Student: The target is a calcium-binding protein from Cyanophyceae: MGGVTIDGKAGFDTIIGTNQNDSLTGGDGNDILTGGGGNDTLRGGTGYDRFNFNSASDGIDKIIDFNVNEDIIAISAQGFGSTDFLAGSTISADQFRIGTGAGDASDRFIYNQKTGALFFDADGIGGAAQVKIATLSTGLAMTNSNIHVF

The starting minibinder is: DPVLDLDGDHILIVERLPNGLSLTLRFPGDPAIVIPVAEDDDDGPRVVSVIPDPSARNRTATVSDDGKTLIVRDGDRTITFRARRND

A model of the two together, with the target as the first chain:
Amino acid sequence: MGGVTIDGKAGFDTIIGTNQNDSLTGGDGNDILTGGGGNDTLRGGTGYDRFNFNSASDGIDKIIDFNVNEDIIAISAQGFGSTDFLAGSTISADQFRIGTGAGDASDRFIYNQKTGALFFDADGIGGAAQVKIATLSTGLAMTNSNIHVF
Amino acid sequence: DPVLDLDGDHILIVERLPNGLSLTLRFPGDPAIVIPVAEDDDDGPRVVSVIPDPSARNRTATVSDDGKTLIVRDGDRTITFRARRND
């Protein structure tokens, strides 16, 4: 059995998919989408949408329509490292970099504007390799304010 | 892959099972509804039942004869589920 396609249509929807490759659409309204495991395709639609990531090891999700003025990516403090992240906050500016990889030991999320790739790096320029967690649109004006912790 | 169109405010959790899906539909302050969906190569996805019985909380659930449409009414709220094959 493969994944599922879910369209939330109108309304404020919270949708949690399977551990397979799912296609989730929030639709109109302020929606919360969690792809789960697998490589998911996520579309927030209109409104202020939130894309949840429980772990860096849950596959690579494609977020088709991320809007930096409306939407957020939310990462689990426990799943991404409770000592680095405070639940209920945004990541700090020191933890975010636009580039191809970490530039110092404090970087944790790296967005590549040319490819759209979003990476998590557990120790910045340390020994751990960065892990791709999502593909967004290219050229977004992402900042640390777009990545929240839950 | 089954396609699920749901209209209305909802919290939906989908779990893949070997022979279908288990949908958990949550309502604030109320017990969840569990909705088993069978998958058939000939018919695609269909709702089998609604578990538990939602009538205990002024809630009604109606499943069409072919299992392709489920309407859940919870007070003033209506949630419409439609199952179909992704073509």

Tutor: Every structure here, and every gain, loss or lack of change, is computed rather than measured.

Student: What does the binder swap Val14Ala do?

Tutor: Predicted affinity is about the same, so the parent sequence, the best design so far, keeps valine. Alanine gives up contacts with target Val4, Ile6 and Thr18, and binder Asp9 loses target Gly11. The backbone hydrogen bond from this second-strand position to target Ile16 survives, and may matter more than the side chain.

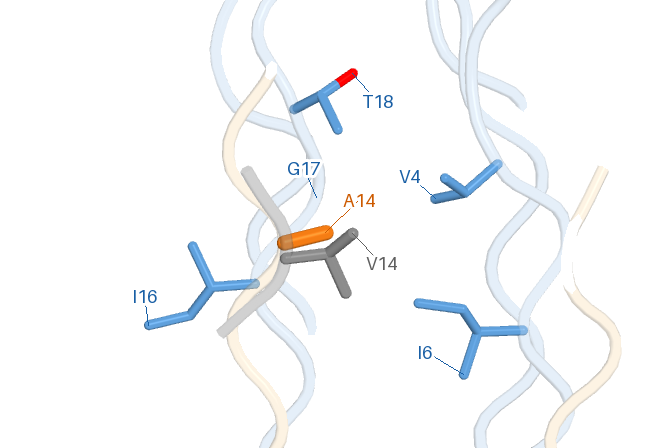
Val14Ala, with the old side chain gray, the new one orange, and target residues including Val4, Ile6 and Thr18 blue. Here and below, any dashes link polar atoms that lie close in one sampled model; the description keeps to bonds found in a majority of the models.

Student: What about Ile11Val, Leu12Ile and Glu39Met together?

Tutor: This design is predicted to bind more weakly. In the parent sequence, Ile11 rests against target Thr14, Leu12 meets target Ile6, and Glu39 grazes target Met1. The variant cannot be placed reliably, so its contacts and the swap responsible are unknown.

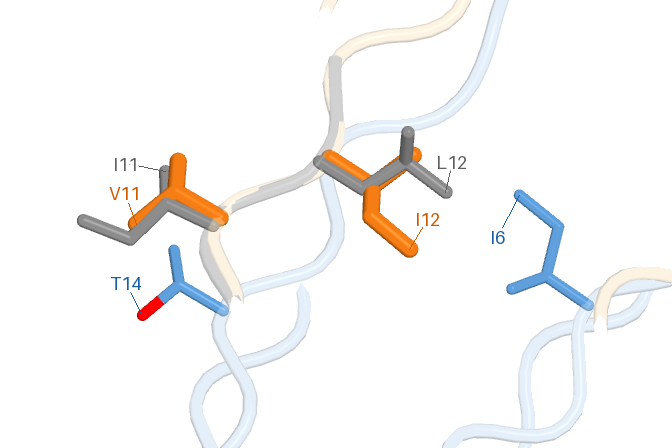
Leu12Ile and Ile11Val beside target Ile6 and Thr14.

Student: And Leu21Val, in the third strand?

Tutor: The calculation disfavors it. Leucine reaches target Val4, and the shorter valine may fall short, though there is no dependable model of the new complex to confirm that.

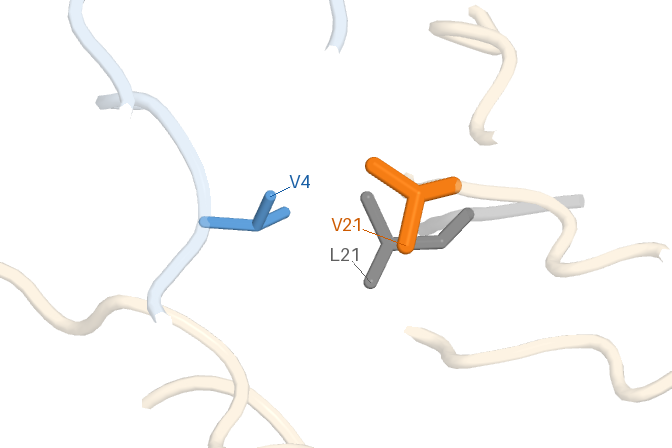
Leu21Val with target Val4.

Student: How does Asn86Arg fare?

Tutor: Expected affinity hardly moves, and the swap is not kept. Near the binder's end, asparagine only brushes target Thr5, whereas arginine hydrogen-bonds to it. That bond may gain little over bonding to water.

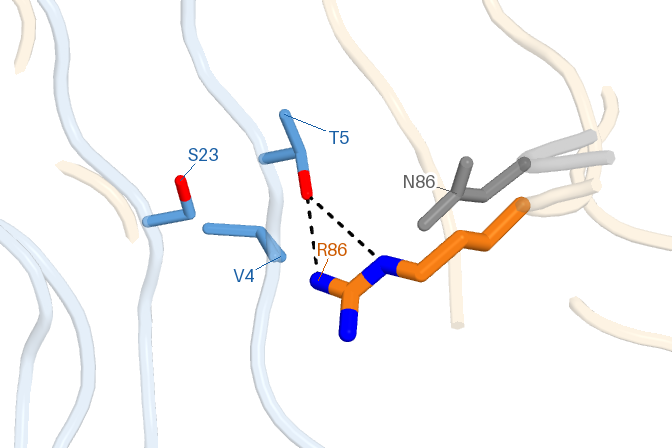
Asn86Arg near target Val4, Thr5 and Ser23.

Student: What happens with His10Phe, in the second strand?

Tutor: It is predicted to bind more tightly and becomes the parent sequence. Phenylalanine keeps the contacts with target Gly8 and Asp13 and the backbone bond to target Thr14. It loses histidine's hydrogen bond to Asp13 but reaches target Ile15, while binder Asp9 gains contact with target Phe12. The added nonpolar packing plausibly outweighs the lost bond.

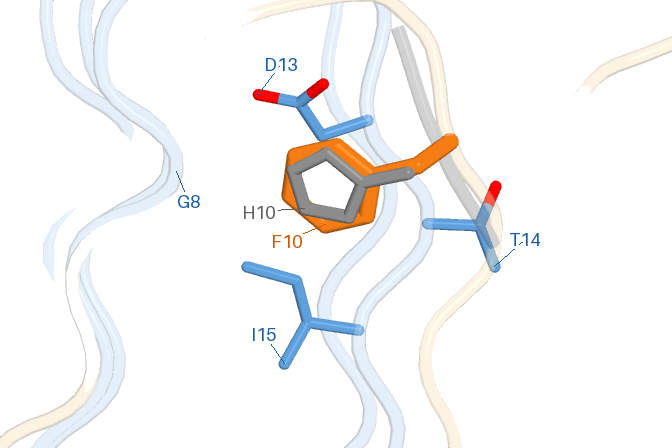
His10Phe among target Gly8, Asp13, Thr14 and Ile15.

Student: How about Leu4Asp, Ile11Met and Glu15Tyr?

Tutor: They are expected to reduce affinity sharply, and no trustworthy arrangement emerges. Binder Leu4 ordinarily lies against target Ile6 while its backbone pairs with target Thr5 and Asp7. A charge there is a likely problem, but the swaps at Ile11, on target Thr14, and Glu15, skimming target Thr18, could contribute.

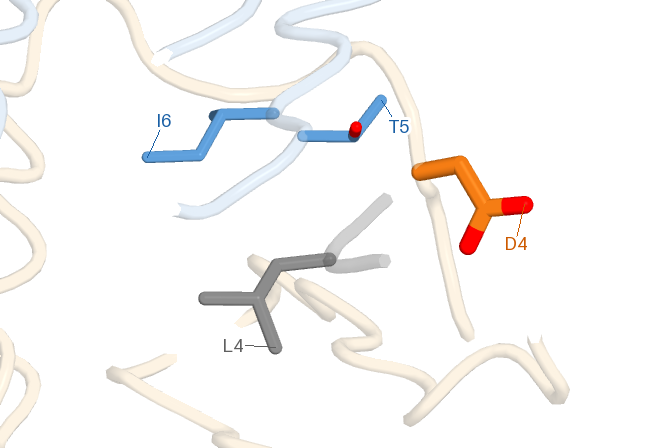
Leu4Asp, laid onto the earlier design's pose, beside target Thr5 and Ile6.

Student: What do Ile11Thr, Ile33Leu and Pro36Leu give?

Tutor: The calculation favors this design, and all three swaps carry forward. Threonine touches target Thr14 as isoleucine does, so a smaller, polar side chain is acceptable there. Positions 33 and 36, in the fourth strand, make no lasting target contact before or after. The contacts do not explain the gain.

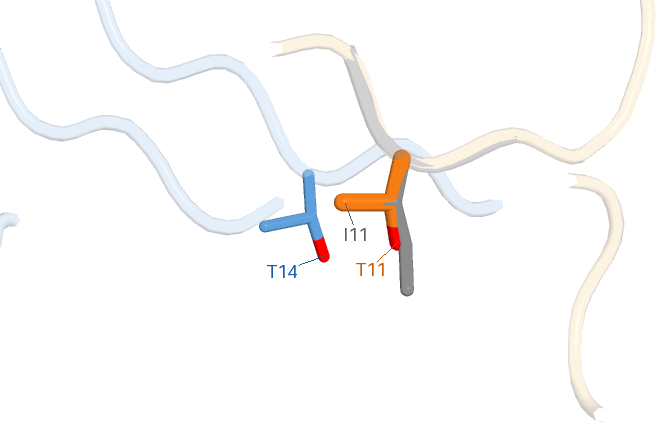
Ile11Thr against target Thr14.

Student: And Asp7Asn, Leu17Val and Asn19Val?

Tutor: Predicted binding is much weaker. Binder Asp7 lies against target Lys9, whereas asparagine only grazes target Lys9 and Ala10. Position 17 loses a faint contact with target Met1, position 19 keeps one, and binder Arg16 loses its hydrogen bond to the backbone of target Gly3. Lost charge attraction may contribute, but no swap is isolated.

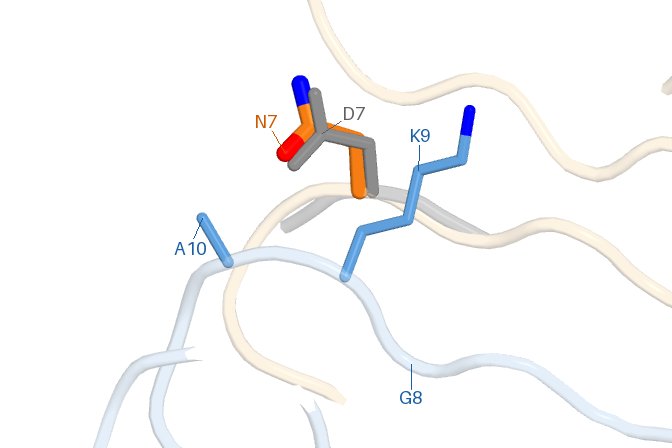
Asp7Asn beside target Gly8, Lys9 and Ala10.

Student: What about Pro2Ser, Phe10Tyr and Arg16Ala?

Tutor: That combination is strongly disfavored by the calculation, and its placement is uncertain. In the parent sequence, Pro2 pairs with the backbone of target Thr5, and Arg16 touches target Met1 and Thr18 while bonding to the backbone of target Gly2 and Gly3. Alanine cannot make those side-chain bonds, and tyrosine adds a hydroxyl to the ring that meets target Ile15. Any of the three could be costly.

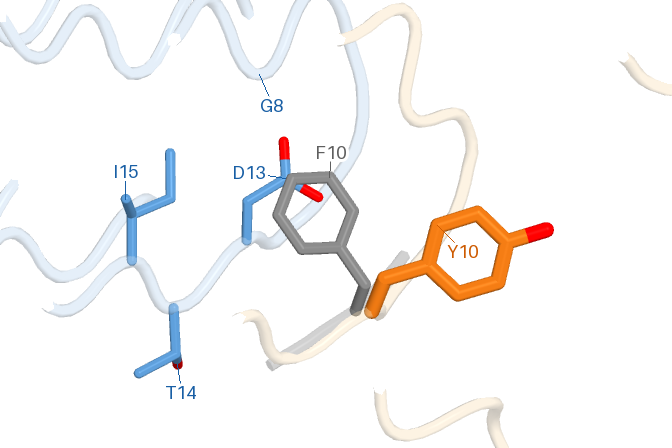
Phe10Tyr with target Gly8, Asp13, Thr14 and Ile15.

Student: What does Gly29Asp do?

Tutor: It is expected to reduce affinity. Neither residue at this loop position holds a target contact. Elsewhere, binder Asp9 gains target Gly11 and binder Phe10 gains a backbone bond to target Asp13, while binder Arg16 loses its bond to target Gly3. These mixed changes give no clear explanation.

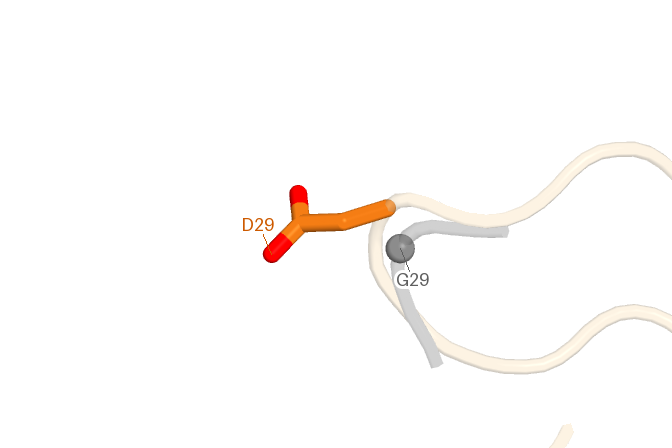
Gly29Asp, with the old binder laid onto the new pose and no target residue close enough to draw.

Student: How do Asp5Ser, Phe10Met and Glu39Met fare?

Tutor: The design is predicted to bind far more weakly, and its geometry is unresolved. Serine removes a negative charge near target Asp7, but that same aspartate contacts the positive target Lys9. Methionine replaces the ring against target Ile15, while binder Glu39 has only a glancing contact to lose. Their effects cannot be separated.

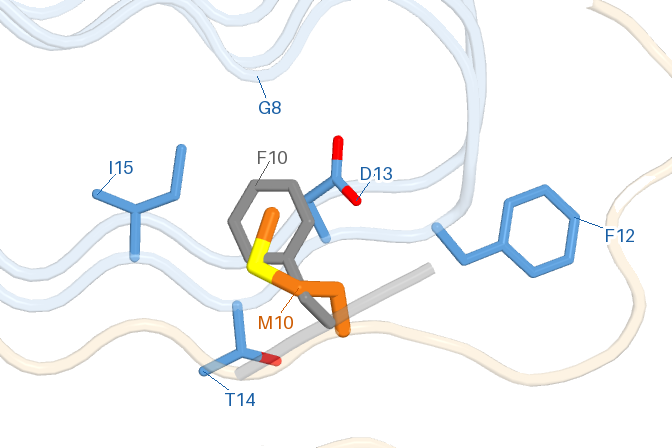
Phe10Met near target Gly8, Asp13 and Ile15.

Student: And Asp1Leu, Gly8Gln and Leu12Glu?

Tutor: Computed affinity falls steeply, with no reliable complex to inspect. Before the swaps, binder Asp1 touches target Gly2 and Gly3, binder Gly8 shares a backbone bond with target Ala10, and binder Leu12 meets target Ile6. Glutamate beside that hydrophobic residue is a plausible cause, though either loop swap could also matter.

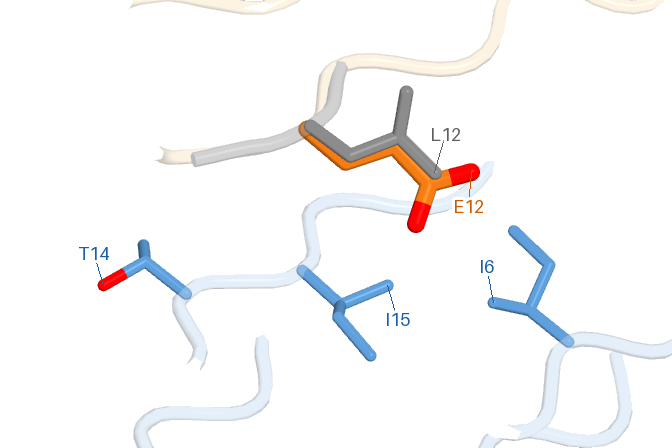
Leu12Glu, laid onto the earlier design's pose, with target Ile6, Thr14 and Ile15.

Student: What comes of Val47Ile, Asn58Gly and Ala83Met?

Tutor: Together they are expected to enhance affinity, and they join the parent sequence. None of these positions, in the fifth strand, a loop and the eighth strand, steadily touches the target in either version. Binder Pro2 regains contact with target Val4, so the effect may be indirect.

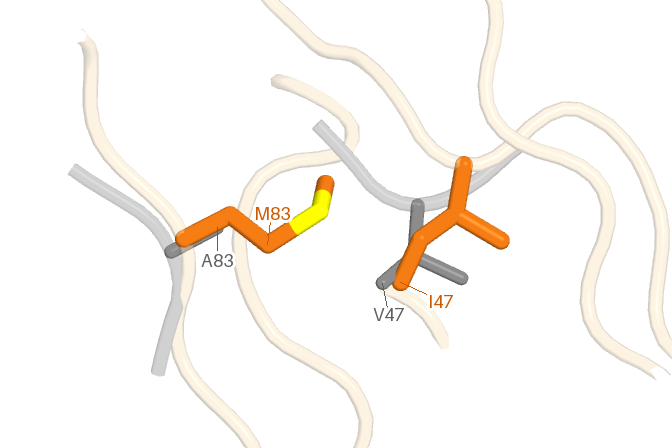
Val47Ile and Ala83Met, with no target residue close enough to draw.

Student: What about the loop swap Arg59Leu?

Tutor: Tighter binding is predicted, so it is kept. Neither side chain has a persistent target partner, and binder Asp7 and Asp9 lose packing against target Lys9 and Phe12, respectively. The contacts leave this gain unexplained.

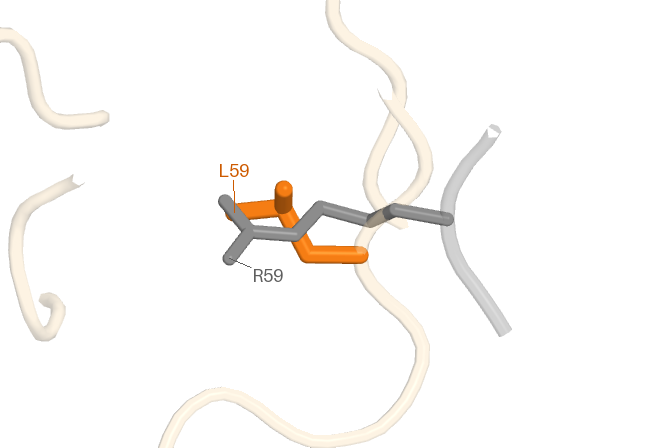
Arg59Leu, with no target residue within drawing range.

Student: And Phe81Leu, in the eighth strand?

Tutor: It is favored by the calculation and enters the parent sequence. Neither residue steadily contacts the target. A change in the binder's own packing is possible, but that is conjecture.

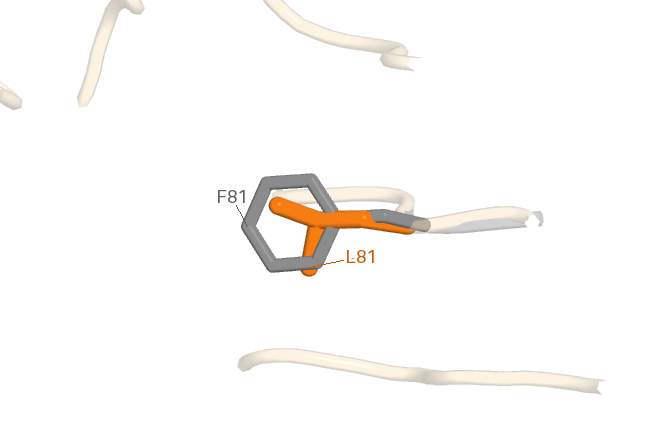
Phe81Leu, with no target residue near enough to show.

Student: What does Leu6Gln do in the first strand?

Tutor: It is expected to reduce affinity greatly. The backbone bond to target Asp7 disappears and the binder shifts. Binder Asp1 leaves target Gly2 and Gly3, and binder Pro2 loses its bond to target Thr5. Leucine may help hold this strand in place in a way polar glutamine cannot.

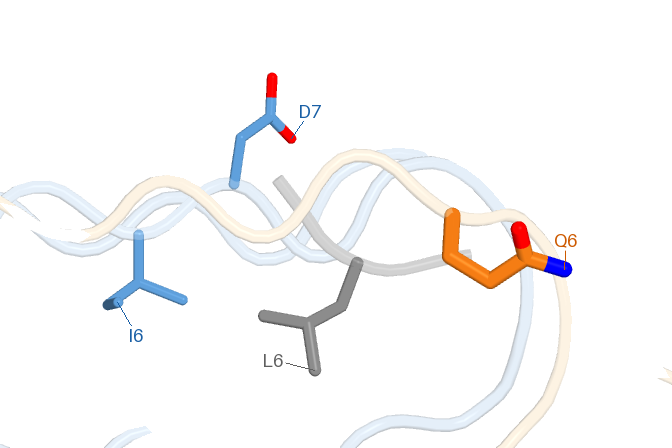
Leu6Gln beside target Ile6 and Asp7.

Student: And Leu6Pro at the same position?

Tutor: Weaker binding is predicted, though the drop is smaller than with glutamine. Proline touches target Ile6, and binder Asp7 regains target Lys9, but the backbone bond to target Asp7 is again missing. Proline has no amide hydrogen and suits strands poorly, while its nonpolar ring may partly compensate. Leucine stays.

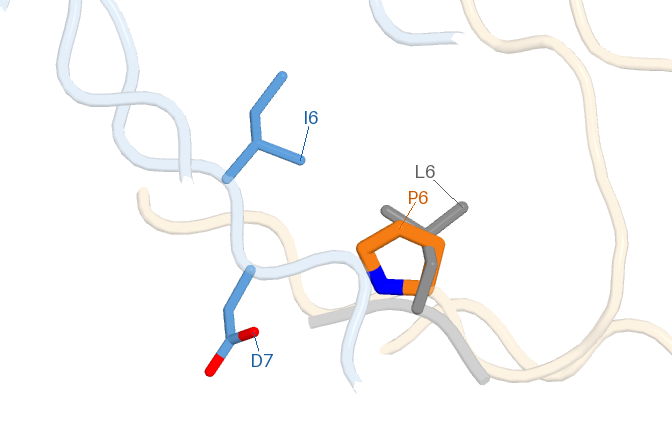
Leu6Pro beside target Ile6 and Asp7.

Student: How does Ile13Trp fare?

Tutor: The calculation is essentially indifferent, so isoleucine remains. Both side chains lie against target Ile16, and the larger ring finds no additional partner.

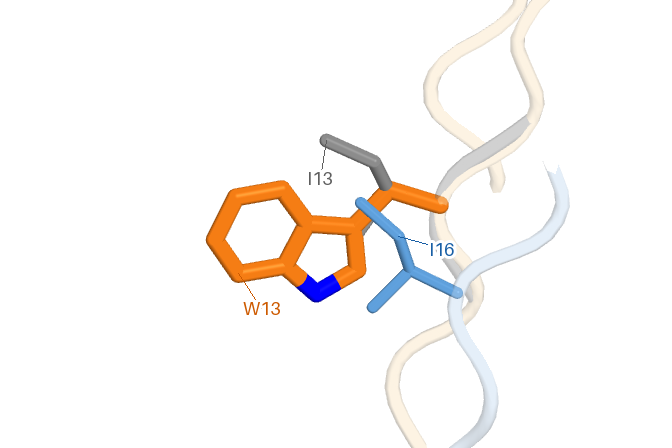
Ile13Trp against target Ile16.

Student: What about Val14Tyr?

Tutor: This design is predicted to bind much more weakly. Tyrosine keeps target Val4, loses target Thr18, and spreads across target Ile6, Ile16, Gly17, Asp22 and Leu24, hydrogen-bonding to Asp22. However, the backbone bond to target Ile16 goes, binder Arg16 loses target Gly3 and Thr18, and binder Leu21 loses target Val4. Since alanine is tolerated, the likely trouble is bulk that disturbs strand pairing.

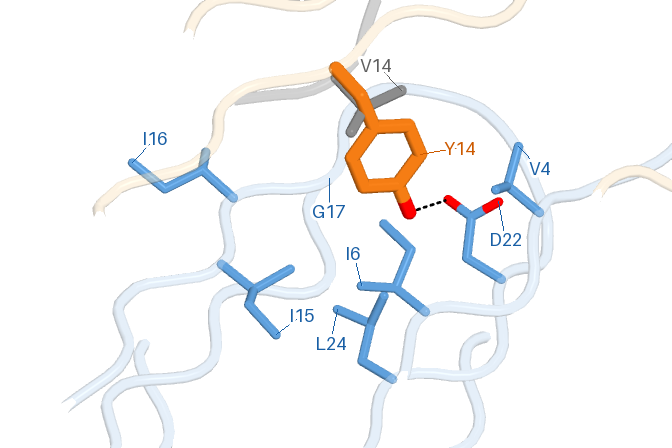
Val14Tyr among target Val4, Ile6, Ile16, Asp22 and Leu24.

Student: Which design is best overall?

Tutor: The one carrying His10Phe, Ile11Thr, Ile33Leu, Pro36Leu, Val47Ile, Asn58Gly, Arg59Leu, Phe81Leu and Ala83Met. The calculation strongly favors it over the start and models its interface confidently. Its sequence is: DPVLDLDGDFTLIVERLPNGLSLTLRFPGDPALVILVAEDDDDGPRIVSVIPDPSARGLTATVSDDGKTLIVRDGDRTITLRMRRND

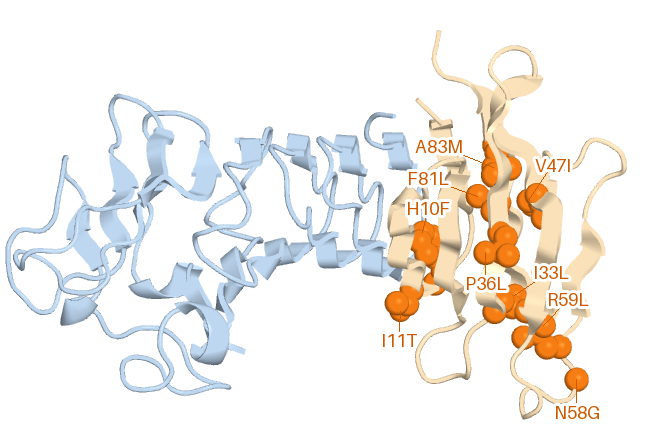
The whole final complex, with the target pale blue, the binder pale orange, and side chains that differ from the start as orange spheres.

Student: So what does this target want from a binder?

Tutor: The predictions favor backbone pairing along two strands. Binder Pro2, Leu4 and Leu6 pair with target Thr5 and Asp7, while binder Phe10, Leu12 and Val14 pair with target Phe12, Thr14 and Ile16. Nonpolar side chains at binder positions 4, 10, 12 and 21 cover target Val4, Ile6 and Ile15, with phenylalanine at 10 the clearest gain at the interface. Binder Arg16 bonds to the backbone of target Gly2 and Gly3, and several disfavored designs lose the Gly3 bond.

On the binder, position 6 prefers leucine, 11 accepts threonine, 13 takes isoleucine or tryptophan, and 14 should stay small. Swaps away from the interface can also help, for reasons the contacts do not reveal. The predictions argue against glutamine or proline at 6, tyrosine at 14, valine at 21 and aspartate at 29, and less directly against acidic residues at 4 and 12. Above all, they disfavor adding side-chain contacts at the expense of backbone pairing.